The target was a nucleotidyltransferase family protein from Methylobacter sp., or possibly one domain of it. The site was a largely acidic surface, where helices bearing an exposed tyrosine lay beside strands and loops.

Target sequence: MSTSNNYQLSGLLKKQAKARQQRALSLANQAMAMMREKGIDVRLFGSILTNDFKSHSDVDFLIISCPDEWRYTIESYIESIMLDIPFDVAYLDELPPEYKERLNINIQG

Starting binder, a 94-residue minibinder: PAALRSFRIELRDENGEILVTFRLKRDSYRPLKIEYRGRKYEVRREGDELEVYEVFVENGKVVEERLLFTYPASSERPEVVRVNGLEIRISPLR

Computed backbone of the complex, before any changes:
């Protein structure tokens, strides 16, 4: 989005939000690499993939499939990687069908 | 207030040391999955309540569950569930 008409303060805040989003993506990619090394099929979804990722927004992970041995422990490993960036986890096989349809427009692998 | 809200789910051991802290989002419905000392738990949002279960899993599927605690989603008060040396603390979060 071009911001040629932004005030200086507004422009600074947009820069800070963009920087936070880039950091969150970097940490999320590390978390996904860890999950994929364990055989977990995972994607990002939600506001992290949009221009609406705000300073208080979570990174949302969608787990497509997960080996049984990791299902109840993986969220602690994610927490250790994400540092101060809040996150949430959804499991595809536990979502209502109508919710799966609404999520498809914001999924990135 | 009956509005949906986010919650902090804090796990502590028997000595009160924080093991991990999770956030359950106000607009998302999904179970939080926890394992401690070989036993498995889920925190689920069910309507206007959070429910804490111990779950028993075989071949990747929950085959039995035991409700441990129900927390009204409108509550302003932190609540604690203690089970098998684990403390599960639920508190509202903005």
């Amino acid at each position: 989005m071009s911001t040629s008409n932004n005030y200086q303060l507004s422009g600074l805040l947009k820069k800070q939000a963009k920087a936070r989003q880039q950091r969150a993506l970097s940490l999320a990619n590390q978390a996904m690499a860890m999950m994929r090394e364990k055989g977990i099929d995972v994607r990002l979804f939600g506001s992290i993939l949009t221009n609406d990722f705000k300073s208080h927004s979570d990174v949302d992970f969608l787990i497509i499939s997960c080996p049984d041995e990791w299902r109840y422990t993986i969220e602690s490993y994610i927490e250790s990687i994400m540092l101060d960036i809040p996150f949430d986890v959804a499991y595809l096989d536990e979502l209502p069908p109508e919710y799966k349809e609404r999520l498809n427009i914001n999924i990135q692998g | 207030p009956a509005a949906l809200r986010s919650f902090r789910i804090e796990l502590r051991d028997e000595n009160g040391e924080i093991l991990v802290t999770f956030r359950l989002k106000r607009d998302s419905y999904r179970p939080l999955k926890i394992e401690y000392r070989g036993r498995k738990y889920e925190v689920r949002r069910e309507g206007d309540e959070l429910e804490v279960y111990e779950v028993f899993v075989e071949n990747g599927k929950v085959v039995e569950e035991r409700l441990l605690f129900t927390y009204p989603a409108s509550s302003e008060r932190p609540e604690v569930v203690r089970v098998n040396g684990l403390e599960i603390r639920i508190s509202p979060l903005r």

Every structure and every verdict on binding here came from computation, and nothing was measured.

At the start, the binder's third, fourth and fifth strands gathered around the target's Y72. Its second strand lay against the target's E75, S76 and E79, and the following loop reached the target's D58, D60 and D88. Each round altered the best binder so far, called the template, and was judged against it.

Round 1 tried K33->D in the binder's third strand. The lysine had packed against the target's R71, Y72 and Y91 and formed a salt bridge with E94, despite the like charge of R71. The change was computed to be strongly unfavorable, and no reliable pose emerged. Aspartate probably lacked the reach for that packing and offered E94 the wrong charge.

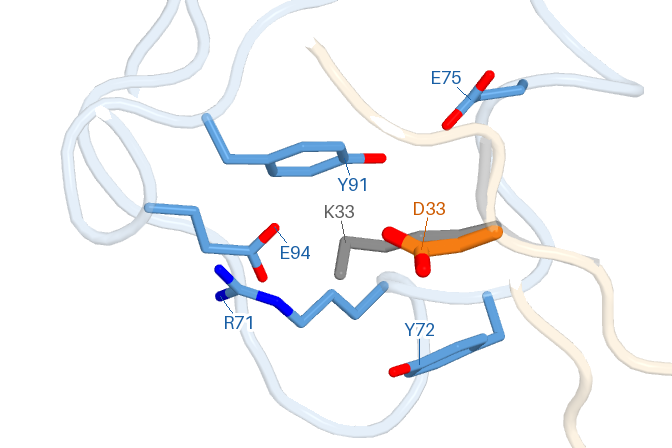
K33->D laid onto the template's pose near target R71, Y72, Y91 and E94, with the old side chain gray, the new one orange and target residues blue. Dashes in these pictures mark polar contacts in a single prediction; a bond that most other predictions lack is treated as absent in the text.

Round 2 made I34->V in the same strand, where isoleucine had only grazed the target's Y72. This was computed to be favorable and became the template. Valine, one carbon smaller, grazed Y72 too, so the contacts did not explain the gain.

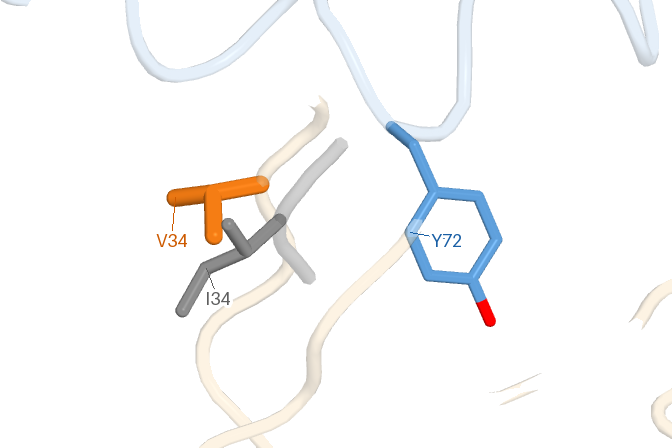
I34->V beside target Y72.

Round 3 brought K33->W, replacing the lysine that lay along the target's R71, Y72 and Y91 and paired with E94. The result was computed to be very unfavorable. The binder could not be placed with confidence, suggesting that a broad ring was no substitute for a slender, charged chain.

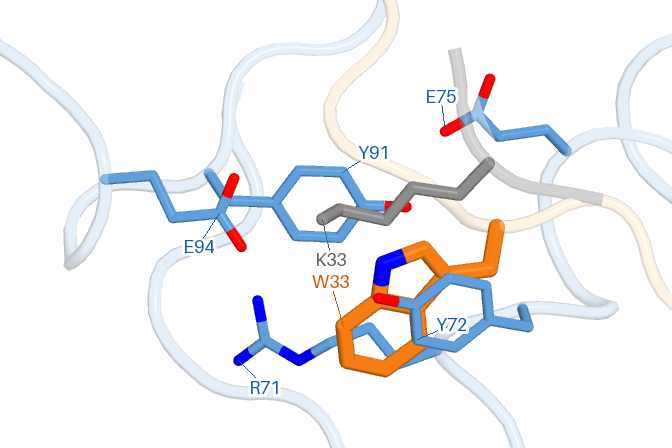
K33->W laid onto the template's pose near target R71, Y72, Y91 and E94.

Round 4 combined F22->Y + V55->W + G60->H. In the second strand, F22 had rested on the target's E75, S76 and F87. V55, in the fifth, had packed on Y72, and the backbone of loop residue G60 had hydrogen-bonded to D68. The set was computed to be highly unfavorable and gave no trustworthy pose. All three added bulk, so crowding was plausible, though none could be singled out.

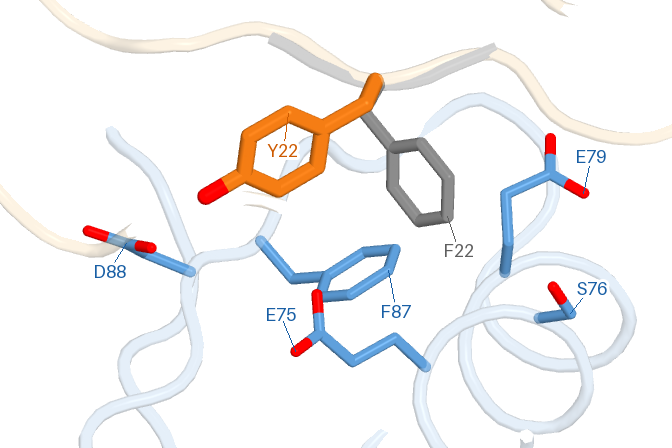
F22->Y laid onto the template's pose near target E75, S76 and F87.

Round 5 tested K33->M, again at the lysine that reached past the target's R71, Y72 and Y91 to E94. It was computed to be strongly unfavorable, with no convincing pose. Methionine is long and flexible like lysine but neutral, which suggested that the positive tip mattered as well as the shape.

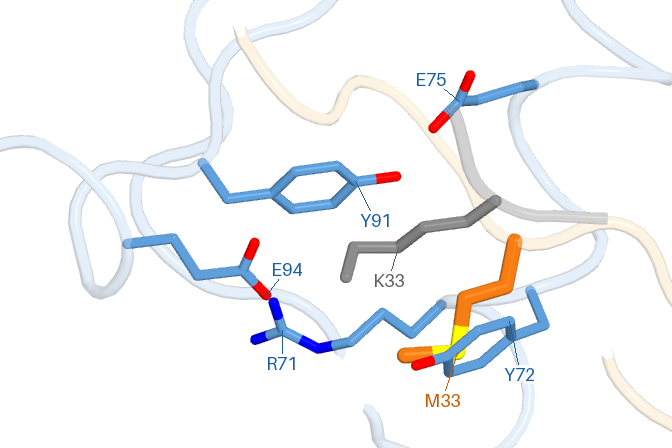
K33->M laid onto the template's pose near target R71, Y72, Y91 and E94.

Round 6 joined R23->Q + L32->G + E42->D. In this template, second-strand R23 had hydrogen-bonded to the backbone of the target's H56 and packed on P86. Third-strand L32 had brushed E75, and fourth-strand E42 had both packed on and hydrogen-bonded to Y72. Together they were computed to be unfavorable. The new residues only skimmed the target's D88, E75 and Y72, respectively, and the binder's V20, F22 and R30 each lost a contact. Shortening three side chains probably loosened the interface.

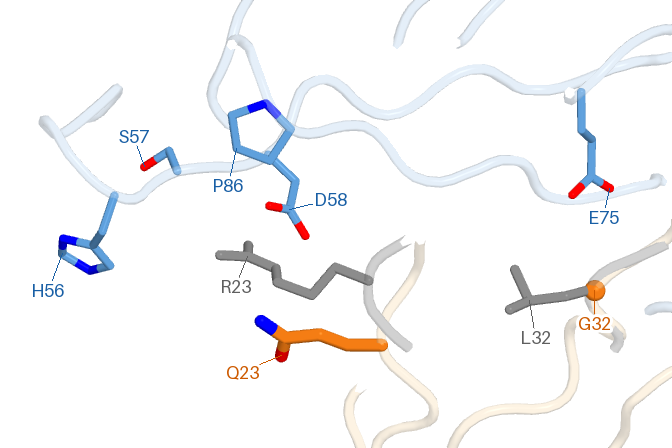
R23->Q + L32->G near target H56, D58, E75 and P86.

Round 7 made R23->M + K33->R + E35->K. R23 had met the target's H56 and P86, and K33 had bridged to E94. Third-strand E35 had packed on Y72 and T73, with a backbone-to-backbone hydrogen bond to Y72. The trio was computed to be very unfavorable, and its placement was uncertain. Arginine preserved the charge at position 33, but the accompanying changes left its own effect unknown.

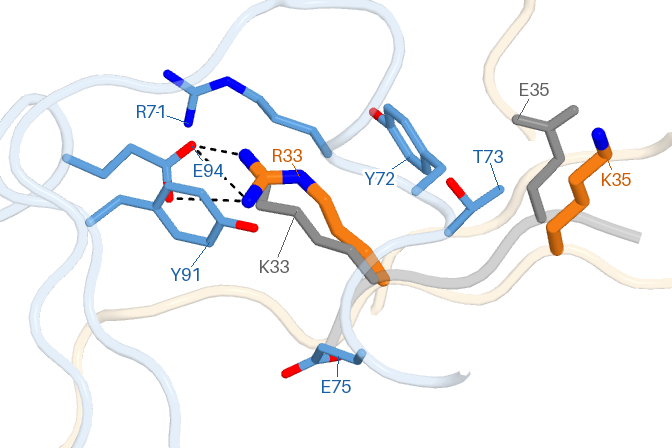
K33->R + E35->K near target R71, Y72, T73, Y91 and E94.

Round 8 tried G60->Q, at the loop glycine whose backbone had bonded to the target's D68. This change was computed to be unfavorable. Glutamine packed against D68, but the hydrogen bond was gone. Glycine's unusual backbone freedom may have let the loop present that bond.

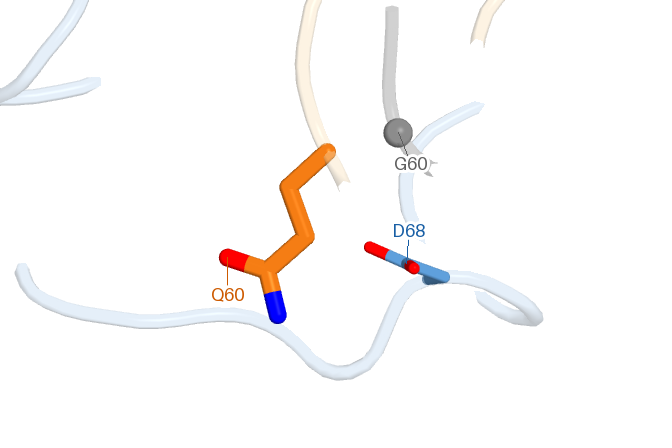
G60->Q beside target D68.

Round 9 introduced Y41->F in the fourth strand, where the tyrosine had scarcely touched the target's Y72. Removing its hydroxyl was computed to be strongly unfavorable, and no dependable pose remained. So faint a contact could not account for this.

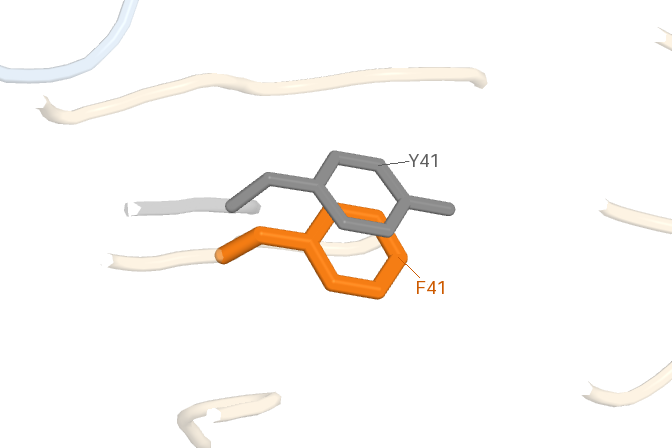
Y41->F, with no target residue close enough to draw.

Round 10 combined Y29->F + K33->H + E42->R. Loop residue Y29 had lain on the target's L95 and Y99, K33 had paired with E94, and E42 had hydrogen-bonded to Y72. The combination was computed to be highly unfavorable, without a credible pose. Losing the lysine could have sufficed, given earlier rounds, though the other changes may have contributed.

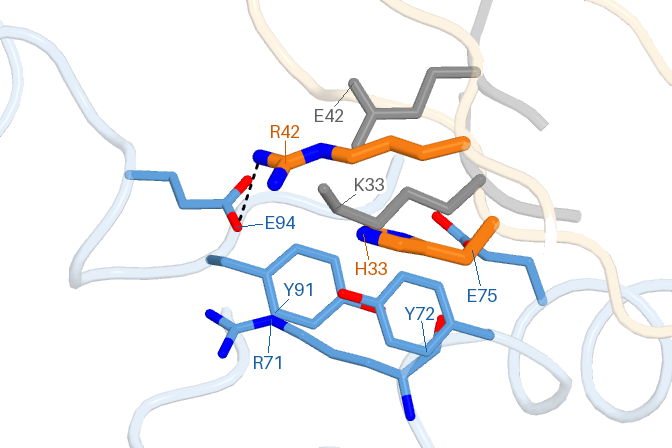
K33->H + E42->R near target R71, Y72, Y91 and E94.

Round 11 tested R23->M + V55->Y + N59->D. R23 had contacted the target's H56 and P86, V55 had packed on Y72, and loop residue N59 had brushed D68. These were computed to be very unfavorable, and the binder found no reliable position. Crowding at Y72, an acid near D68 and the loss of arginine were all possible causes.

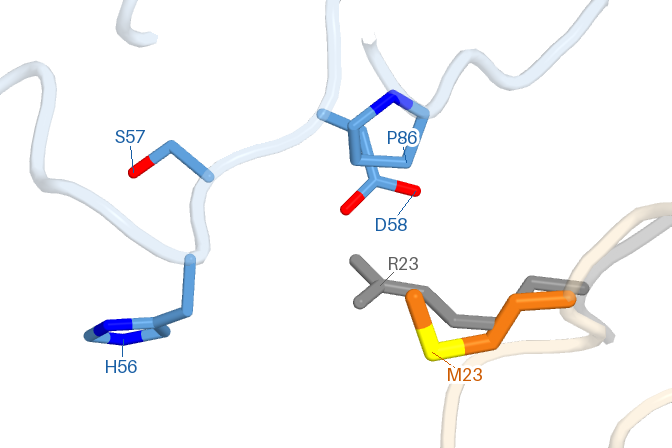
R23->M laid onto the template's pose near target H56, D58 and P86.

Round 12 made Y41->T, at the tyrosine that had barely reached the target's Y72. The swap was computed to be strongly unfavorable and yielded no trustworthy pose. Neither a ring alone nor a small hydroxyl side chain had served, so perhaps the whole tyrosine supported the binder's own structure.

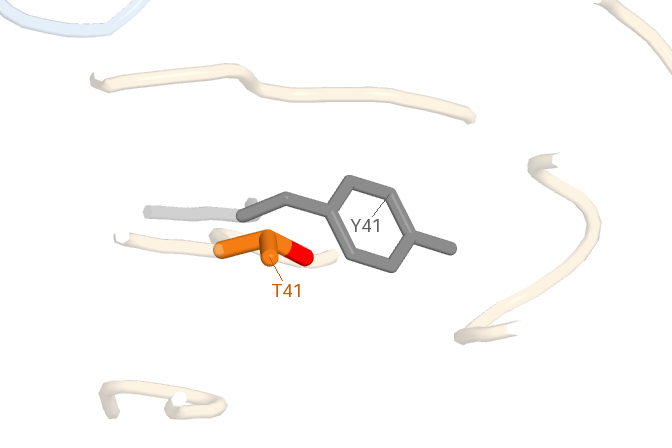
Y41->T, with no target residue close enough to draw.

Round 13 tried V20->H in the second strand, where valine had packed against the target's E79. It was computed to be favorable and was carried forward. Histidine kept that packing, reached S76 and hydrogen-bonded to E79. The binder's T21 backbone and F22 also gained contacts with E79, and K33 no longer sat so close to the charge of the target's R71. A hydrogen-bond donor probably suited the carboxylate better than a hydrocarbon did.

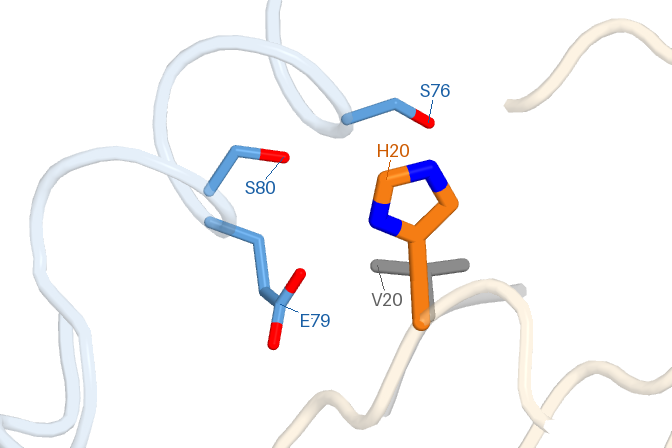
V20->H near target S76, E79 and S80.

Round 14 joined three loop changes, S28->R + R30->S + N59->K. S28 had hydrogen-bonded to the target's D88. R30 had formed salt bridges with E75 and D88, and had packed on V89 and bonded to its backbone. N59 had grazed D68. The set was computed to be favorable, making it the new template.

R28 took over both salt bridges, while S30 hydrogen-bonded to the target's E94 and the backbone of Y91. K59 still only grazed D68. Elsewhere the binder's K25 gained a salt bridge with the target's D60 and Y29 met P96, although a few contacts lapsed and the binder's D27 approached the like-charged D88. Moving the arginine seemed to free position 30 for new bonds, but no change was tested alone.

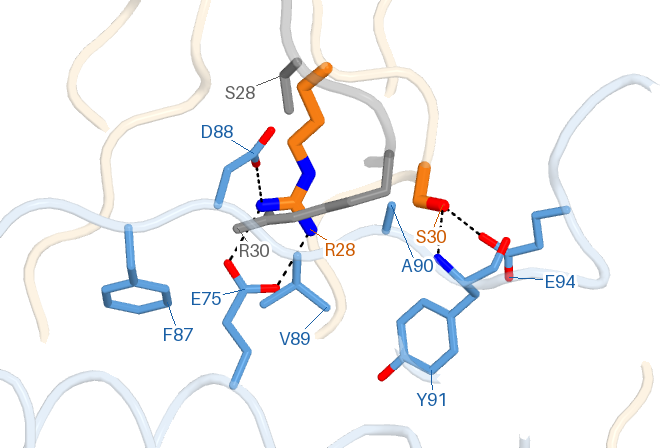
S28->R + R30->S near target E75, D88, V89, Y91 and E94.

Round 15 combined Y29->R + S30->A + L32->A. Y29 had packed on the target's L95 and P96, S30 had bonded to Y91 and E94, and L32 now rested on E75. The outcome was computed to be highly unfavorable. R29 kept only P96, A30 packed on A90 without either hydrogen bond, and A32 hardly reached E75. The binder's F22 also lost its packing on E75, S76 and E79. Small gains at H20 and T21 apparently could not offset these losses.

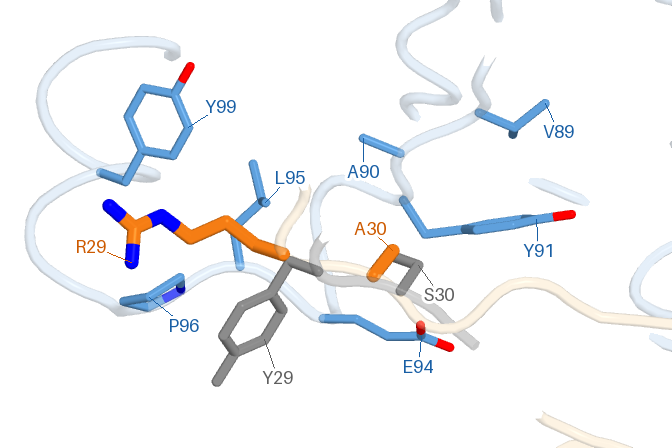
Y29->R + S30->A near target A90, Y91, E94, L95 and P96.

Round 16 made S30->D, at the serine that bonded to the target's E94 and Y91 backbone. This was computed to be unfavorable. Aspartate kept the backbone bond and packed on Y91, but set a negative charge beside E94, while the binder's R28 and K33 each lost some packing. Repulsion in place of a hydrogen bond was the likely cost.

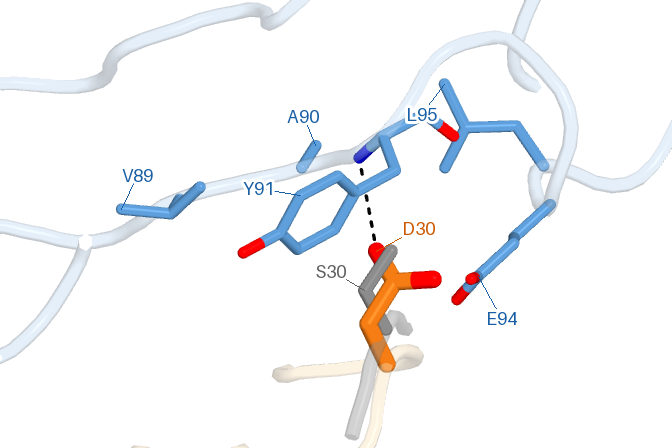
S30->D near target Y91 and E94.

Round 17 tested T21->S + P31->Y + K33->Y. Second-strand T21 had lightly touched the target's E79, loop residue P31 had skimmed E94, and K33 had held its usual contacts with R71, Y72, Y91 and E94. The three were computed to be very unfavorable, leaving the pose unresolved. The missing lysine was again a suspect, though not isolated.

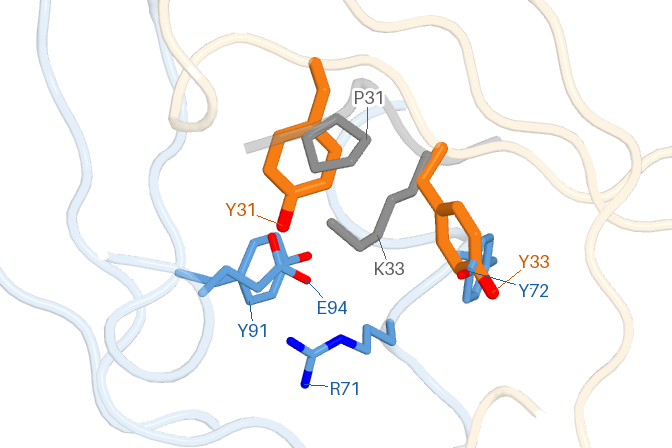
P31->Y + K33->Y laid onto the template's pose near target R71, Y72, Y91 and E94.

Round 18 tried P1->S at the binder's N terminus, which had no lasting contact with the target. The change was computed to be essentially neutral and was not kept. Serine made no steady contact either, which probably explained the indifference.

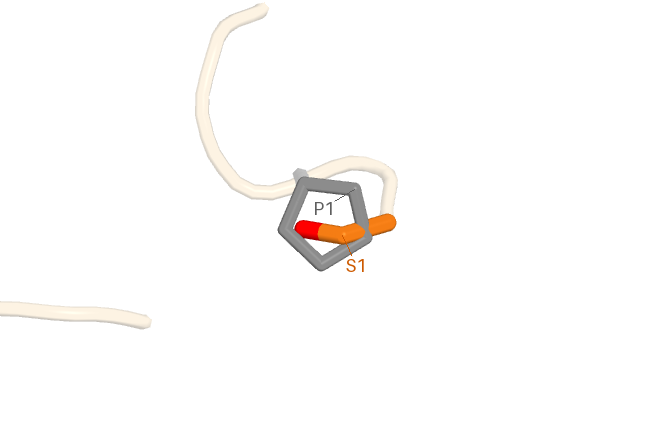
P1->S, with no target residue close enough to draw.

The best design was therefore the template from round 14, carrying V20->H + S28->R + R30->S + I34->V + N59->K. It was computed to be far more favorable than the start, with a confidently predicted interface.

Final sequence: PAALRSFRIELRDENGEILHTFRLKRDRYSPLKVEYRGRKYEVRREGDELEVYEVFVEKGKVVEERLLFTYPASSERPEVVRVNGLEIRISPLR

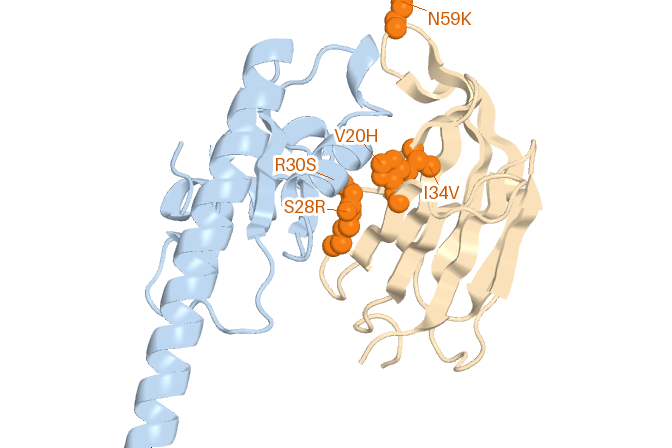
The final complex, with the target pale blue, the binder pale orange and side chains that differ from the start as orange spheres.

For this target, the predictions favored positive charges and hydrogen-bond donors facing the acids. Binder K33 was the clearest case, packing on the target's R71, Y72 and Y91 while pairing with E94. The best model also set binder R28 against the target's E75 and D88, R23 and K25 against D58 and D60, H20 against E79, and a small, neutral S30 against E94 and the Y91 backbone.

Packing in that model came from binder F22 and L32 on the target's E75, Y29 on L95 and P96, and E35, K40, E42, V55 and V57 around Y72, although none of these was changed alone. The predictions also favored valine at binder position 34, tyrosine at 41 and glycine at 60. They went against replacing K33, putting an acid beside the target's E94, and making combined changes that enlarged V55 or trimmed away packing side chains.